# Sequence edits to a minibinder against a UPF0033 domain-containing protein

The target is a UPF0033 domain-containing protein from Alphaproteobacteria.

Target sequence: MTDAANVLDLEGLKCPLPVLRTRKALGRIAPGGRLVVRCTDPMSVIDIPHLCQETGDTLEGREEAGGVLVFTIRRQG

Starting binder sequence: SNEREVAQELAFPDSERERLLLIRTVKSMIRHNKRYARNLRKAGETRKAQMVENQVRLLQMMLAALEAQ

The two are predicted to dock like this:
């Protein structure tokens, strides 16, 4: 049975903590793994996709509901 | 509280390698957000541009703290 994606709950944290925590978490995920990031800082709309571009990881999804942003990131290597 | 949480994150990188990685990430964020703010101003999005410029100032302070370690 395959484990679910890793979930990182960063609700309530503000710039730059969501990016810093996401960067650290990505370094601990094996290539091909997924990280699901939950955050509420509106700057994450800019910062998380940019982080993915810089790390070479794939932003597979972005959802927003009730003020919570949820990013799904695939670790490429 | 945010400043306190940020200080905690910066004070205890797990390794020198992690510190250098964070420095690179913050530098990249600064460059990206400066370009974004400039483009927002060209498009007349002055309030958004100011918010992004404030973010750049915070990132610059954090970069200085990381590099001082």
């Amino acid at each position: 049975m395959t484990d679910a994606a890793n979930v990182l709950d960063l609700e309530g944290l503000k710039c730059p903590l969501p990016v810093l925590r996401t960067r650290k978490a990505l370094g601990r995920i094996a290539p091909g793994g997924r990280l699901v990031v939950r955050c509420t800082d509106p700057m994450s709309v800019i910062d998380i996709p940019h982080l993915c571009q810089e790390t070479g990881d794939t932003l597979e999804g972005r959802e927003e509901a009730g003020g919570v942003l949820v990013f799904t990131i695939r670790r490429q290597g | 509280s945010n400043e306190r949480e940020v200080a905690q994150e910066l004070a205890f990188p797990d390794s020198e390698r992690e510190r250098l990685l964070l420095i690179r990430t913050v530098k990249s964020m600064i460059r990206h957000n400066k370009r974004y703010a400039r483009n927002l101003r060209k498009a007349g999005e002055t309030r958004k541009a100011q918010m992004v410029e404030n973010q750049v100032r915070l990132l610059q302070m954090m970069l200085a703290a990381l590099e001082a370690q």

All structures and binding effects are computed estimates that await experimental confirmation.

Trial 1. R31N is assessed in helix 2 of the starting design, the first parent, and the predicted verdict is neutral. Neither the binder's Arg31 nor the shorter, uncharged asparagine keeps a steady contact with the target, which probably explains the tolerance. Elsewhere, a hydrogen bond from binder Gln55 to target Asp47 disappears at no evident cost. The parent is retained.

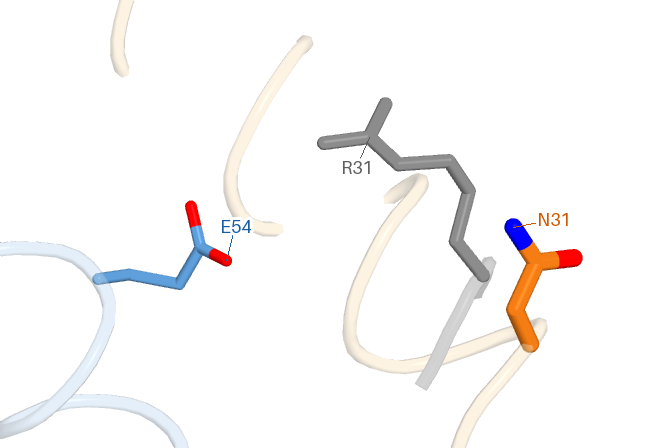
R31N with target Glu54, showing the old side chain in gray, the new one in orange and the target residue in blue. The close-ups each come from a single predicted structure, whose polar contacts are dashed; some don't hold up in repeat predictions, and the text doesn't count them.

Trial 2. The L58G variant, edited in helix 3, is set against the parent, and its predicted binding is about the same. Binder Leu58 rests against target Pro16, a contact that glycine cannot supply. The pose shifts: binder Met29 reaches Pro16, while binder Val6 leaves target Leu17 and binder Gln55 loses its bond to target Asp47. The new Met29 contact may compensate for the missing leucine. The edit is not kept.

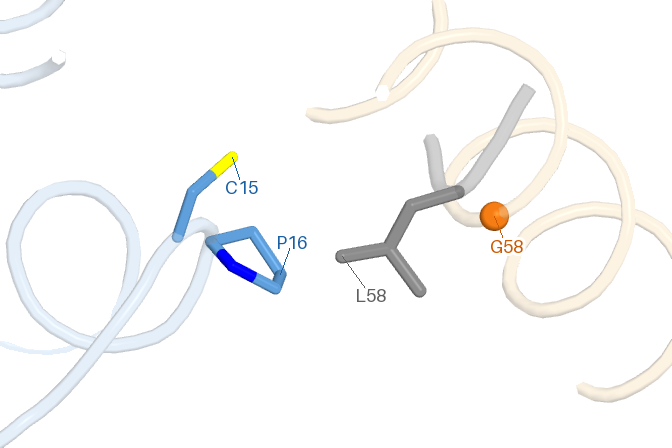
L58G with target Cys15 and Pro16.

Trial 3. For E18Q in helix 2 together with V52L in helix 3, the computed effect on binding is unfavorable. In the parent, binder Glu18 lies against target Lys24 and forms a salt bridge with it, and binder Val52 touches target Met43. The variant cannot be placed reliably on the target, so its contacts are unknown. Either the lost charge or the added bulk could be responsible, and neither edit is carried forward.

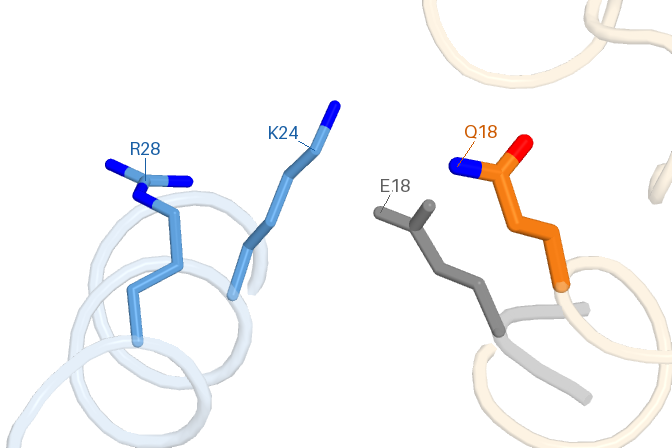
E18Q with target Lys24 and Arg28.

Trial 4. Modelling suggests that T25Q, in helix 2, has little effect on recognition of the target. Binder Thr25 only grazes target Val19, Arg23 and Leu51, whereas the longer glutamine settles against Val19 and Arg23. Binder Asn2 and Met29 also gain contacts with target Lys14 and Pro16, respectively. However, binder Leu58 leaves Pro16 and binder Gln55 no longer bonds to target Asp47, so the changes may cancel. The parent stays.

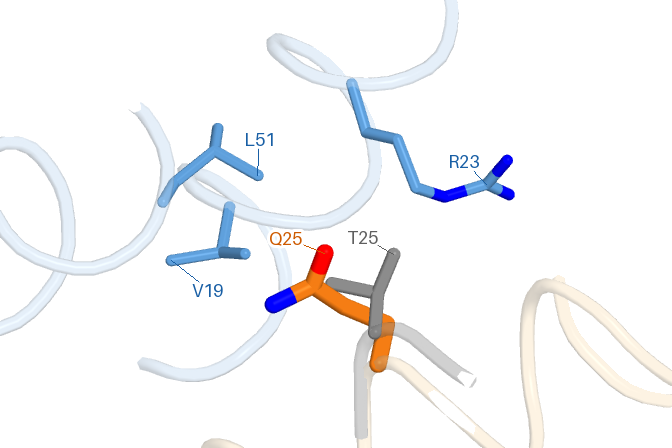
T25Q with target Val19, Arg23 and Leu51.

Trial 5. If E9V is introduced into helix 1, binding is predicted to improve greatly. Binder Glu9 forms salt bridges with target Arg21 and Lys24, but it also lies against the nonpolar target residues Leu17 and Leu20. With valine the pose shifts, so that binder Val9 meets target Pro16 and binder Phe12 covers target Leu20, Arg21 and Lys24. This new packing appears to outweigh the loss of the Glu9 salt bridges and of another between binder Asp14 and target Arg28. Binder Val6 and Gln55 also part from target Leu17 and Met43, respectively. The E9V variant becomes the parent.

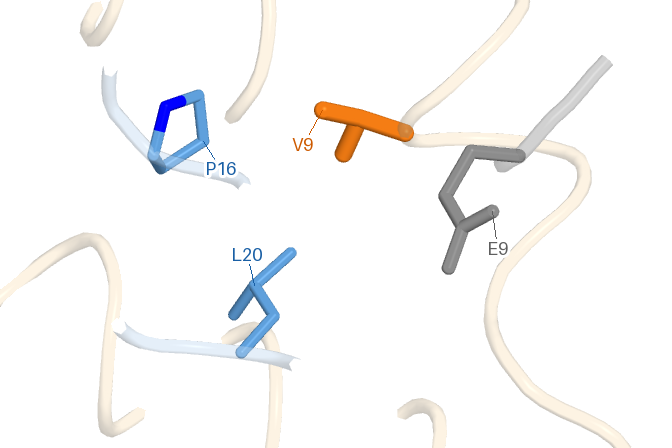
E9V with target Pro16 and Leu20, the old binder overlaid on the new pose.

Trial 6. L59E is assessed in helix 3, and the predicted verdict is a loss. Binder Leu59 sits against Cys15 and Pro16 in a target loop. Glutamate gives up both contacts and brings a negative charge close to target Asp47, so lost packing and repulsion are both plausible causes. Binder Gln8 gains a contact with target Leu17, and binder Gln55 a hydrogen bond to the Cys15 backbone, but these evidently do not compensate. The edit is dropped.

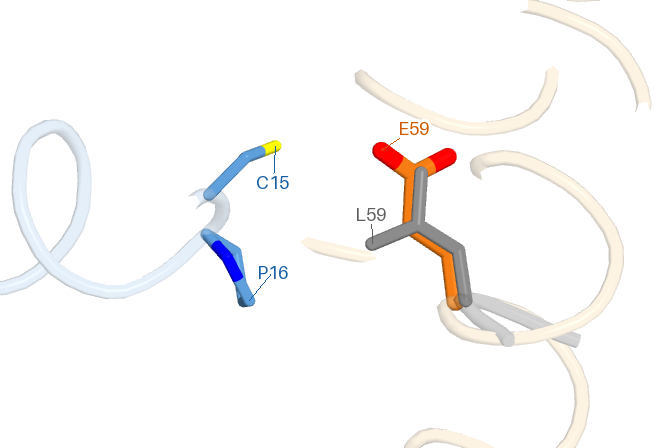
L59E with target Cys15 and Pro16.

Trial 7. The Q55F variant, also edited in helix 3, is compared with the parent, and its modelled binding is inferior. Binder Gln55 touches target Cys15, and phenylalanine keeps that contact while adding target Met43. In helix 2, however, binder Ser28 loses its hydrogen bond to target His50. The bulky ring may disturb the seating of the neighboring helix even as it adds local contact. The parent is unchanged.

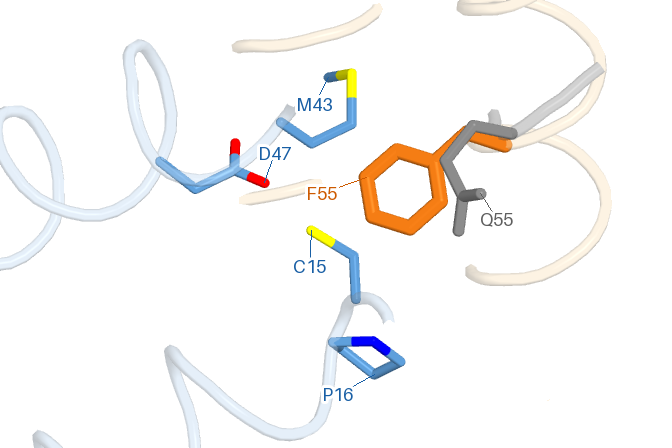
Q55F with target Cys15, Pro16, Met43 and Asp47.

Trial 8. For Q55S, at the same position, the computed effect on binding is strongly favorable. Serine exchanges the glutamine's contact with target Cys15 for one with target Met43. Binder Met51 now reaches target Pro42 and Met43, binder Gln8 meets target Leu17, and binder Arg24 is no longer near the like charge of target Arg23. Since phenylalanine also touches Met43, that contact alone is an unlikely explanation, and a small side chain more probably lets the surrounding surfaces fit together. Q55S joins E9V in the parent.

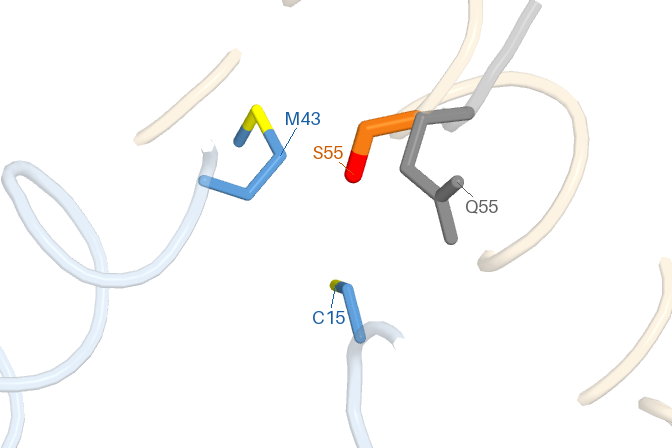
Q55S with target Cys15 and Met43.

Trial 9. Modelling suggests that F12H, in helix 1, severely hinders recognition of the target. In the parent, binder Phe12 lies over target Leu20 and Arg21. The smaller, more polar histidine loses this packing and has only a backbone hydrogen bond with target Lys24. As the pose shifts, binder Gln8 and Val9 leave target Leu17 and Pro16, and binder Asp14 loses a salt bridge to Lys24. Binder Glu5 and Val6 move onto Leu17 and binder Leu22 onto target Arg23, without making up the difference. The phenyl ring thus appears to anchor helix 1, and it is retained.

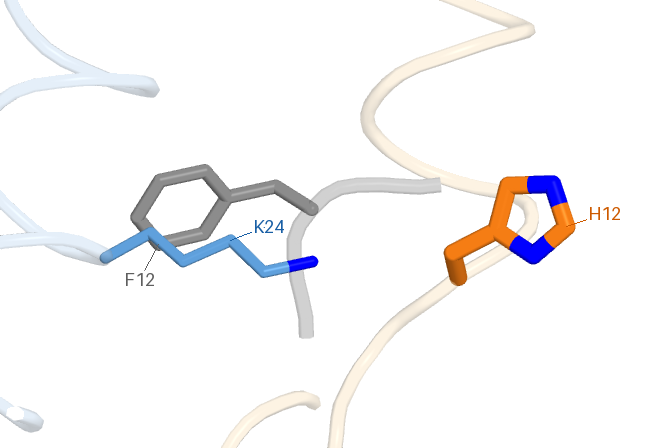
F12H with target Lys24, the old binder overlaid on the new pose.

Trial 10. If Y36K is introduced into helix 2, binding is expected to stay about the same. Binder Tyr36 leans on target Ile46, and so does lysine, presumably through the hydrocarbon part of its side chain. This contact does not seem to require an aromatic ring. The edit is not adopted.

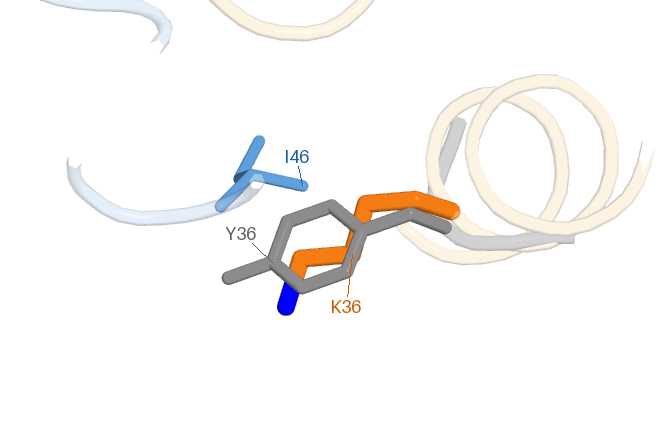
Y36K with target Ile46.

Trial 11. E18S in helix 2 and S55A in helix 3 are assessed together, and the predicted verdict is a large loss. Binder Glu18 forms a salt bridge with target Lys24, whereas Ser18 makes no lasting contact. Binder Ala55 touches target Met43 as the serine does, but binder Met51 loses its contact with that residue. As in trial 3, the charge at position 18 is a plausible factor, although neither trial separates it from the accompanying edit. Both edits are discarded.

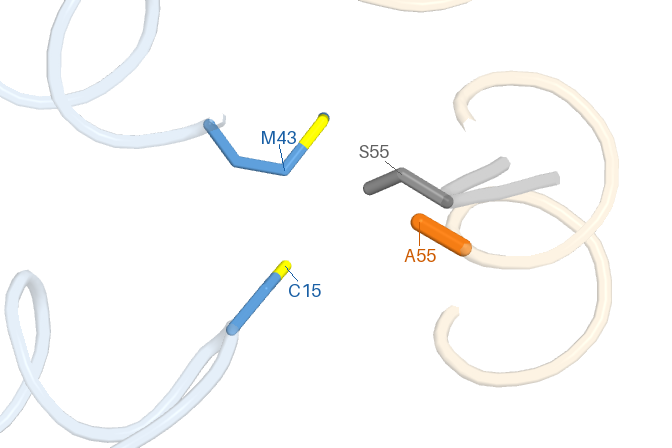
S55A with target Cys15 and Met43.

Trial 12. The H32R variant, edited in helix 2, is set against the parent, and its predicted binding is far inferior. Binder His32 rests against target His50. Arginine preserves that contact and adds a hydrogen bond to the same residue, so the contacts do not explain the result. The parent keeps His32.

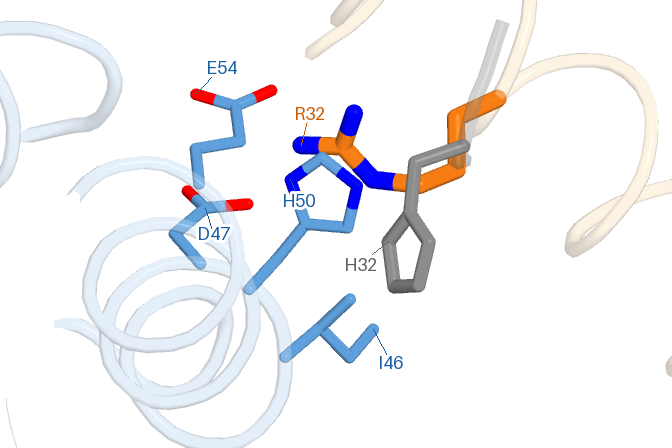
H32R with target Ile46, Asp47, His50 and Glu54.

Trial 13. For L22A with Y36V, both in helix 2, the computed effect on binding is favorable. Each smaller side chain keeps its predecessor's partner, binder Ala22 against target Leu20 and binder Val36 against target Ile46. In addition, binder Glu5 forms a salt bridge with target Lys14, binder Val9 reaches target Leu17, and binder Thr25 meets Leu20. Reduced bulk may allow a closer fit, but the gain cannot be assigned to either edit alone. Both enter the parent alongside E9V and Q55S.

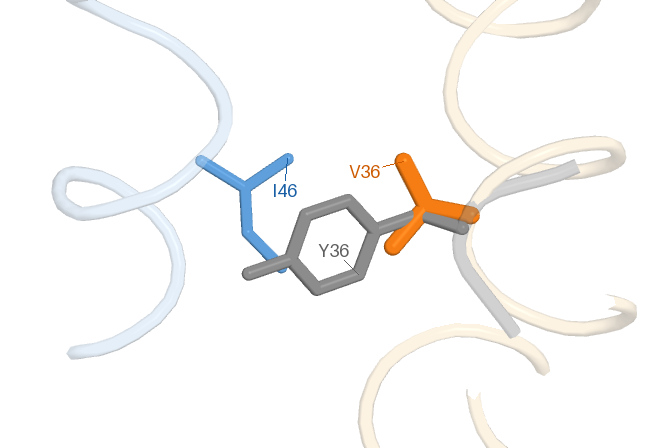
Y36V with target Ile46.

Trial 14. Modelling suggests that T25E, in helix 2, leaves recognition of the target essentially unchanged. Glutamate retains the threonine's contact with target Leu20, adds target Val19 and forms a salt bridge with target Arg23. It also approaches the negative charge of target Glu54, and binder Leu21 loses contact with Arg23. With opposite target charges nearby, attraction and repulsion may offset each other. The edit is not carried forward.

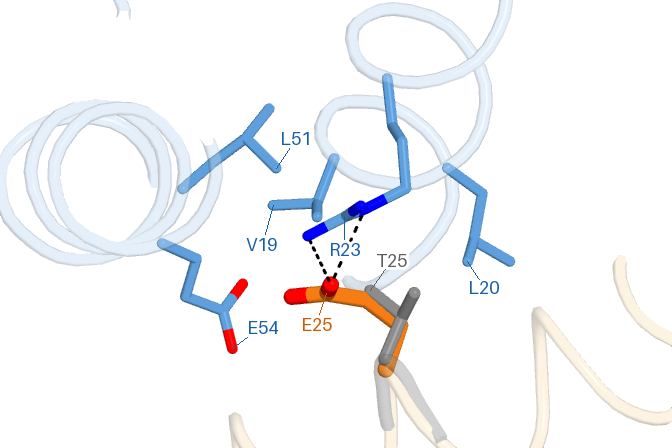
T25E with target Val19, Leu20, Arg23, Leu51 and Glu54.

Trial 15. If S28Y is introduced into helix 2, binding is predicted to weaken. Binder Ser28 forms hydrogen bonds with target His50 and Glu54. Tyrosine lies against both residues but bonds with neither, which suggests that a large ring is a poor substitute for a short hydrogen-bonding side chain at this polar patch. Ser28 remains in the parent.

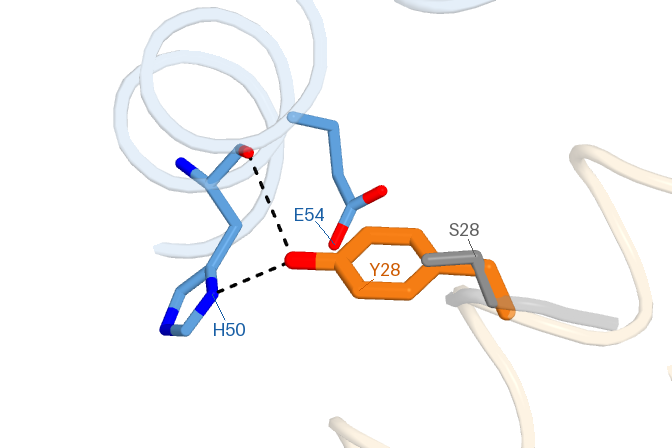
S28Y with target His50 and Glu54.

Trial 16. L58G is assessed in helix 3 of the current parent, and the predicted verdict is neutral. Binder Leu58 now only brushes target Cys15, and glycine has no persistent contact. Together with trial 2, this suggests that the side chain contributes little in either background. The parent is retained.

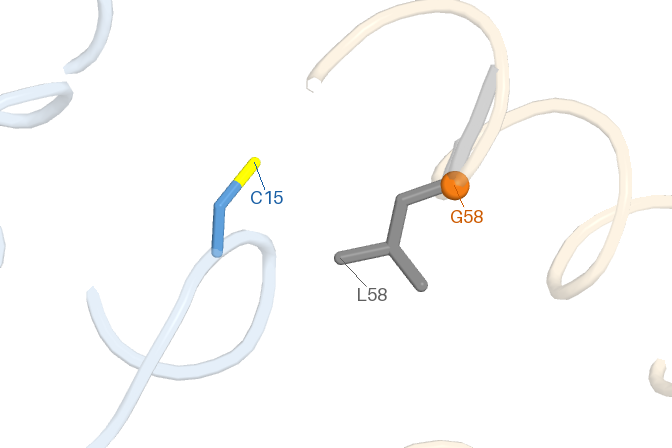
L58G with target Cys15.

The best design overall is the variant from trial 13, which carries E9V, L22A, Y36V and Q55S. Its predicted binding is far better than that of the starting design, and its interface is modelled with confidence.

Final binder sequence: SNEREVAQVLAFPDSERERLLAIRTVKSMIRHNKRVARNLRKAGETRKAQMVENSVRLLQMMLAALEAQ

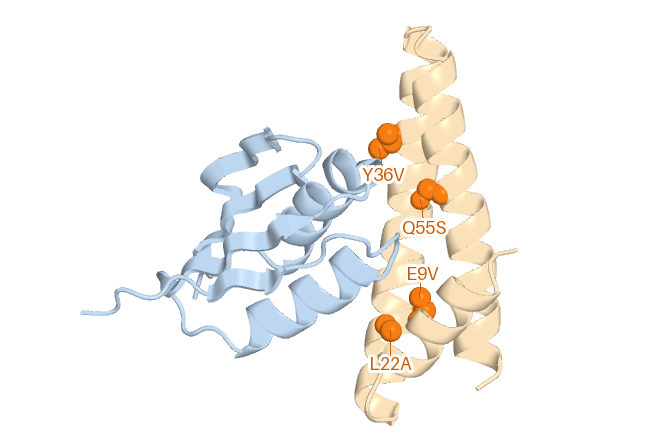
The final complex, with the target in pale blue, the binder in pale orange and the side chains that differ from the start as orange spheres.

The predictions favor a binder that covers target Pro16, Leu17 and Leu20 with nonpolar side chains. In binder helix 1, this means valine over glutamate at position 9, even at the cost of salt bridges, and phenylalanine over histidine at position 12. Binder Leu59 covers target Cys15 and Pro16 from helix 3, and a negative charge here, near target Asp47, is disfavored. Binder Val26, Met29 and Met62 also surround Pro16, although no edit tests them.

At target Met43, the predictions favor a small serine at binder position 55 over glutamine or phenylalanine, with binder Met51 and Val52 supplying nonpolar contact. The compact binder residues Ala22 and Val36 are favored as a pair, against target Leu20 and Ile46.

On the polar parts of the site, the preferred design bonds binder Ser28 to target His50 and Glu54, rests binder His32 on His50, and bonds the untested binder Asn33 to target Asp47. The predictions argue against tyrosine at position 28 and arginine at position 32. Binder Asp14 and Glu18 pair with target Lys24, and keeping Glu18 acidic is prudent, although the evidence comes only from paired edits. Binder positions 25, 31 and 58 tolerate the substitutions tried, with no predicted gain.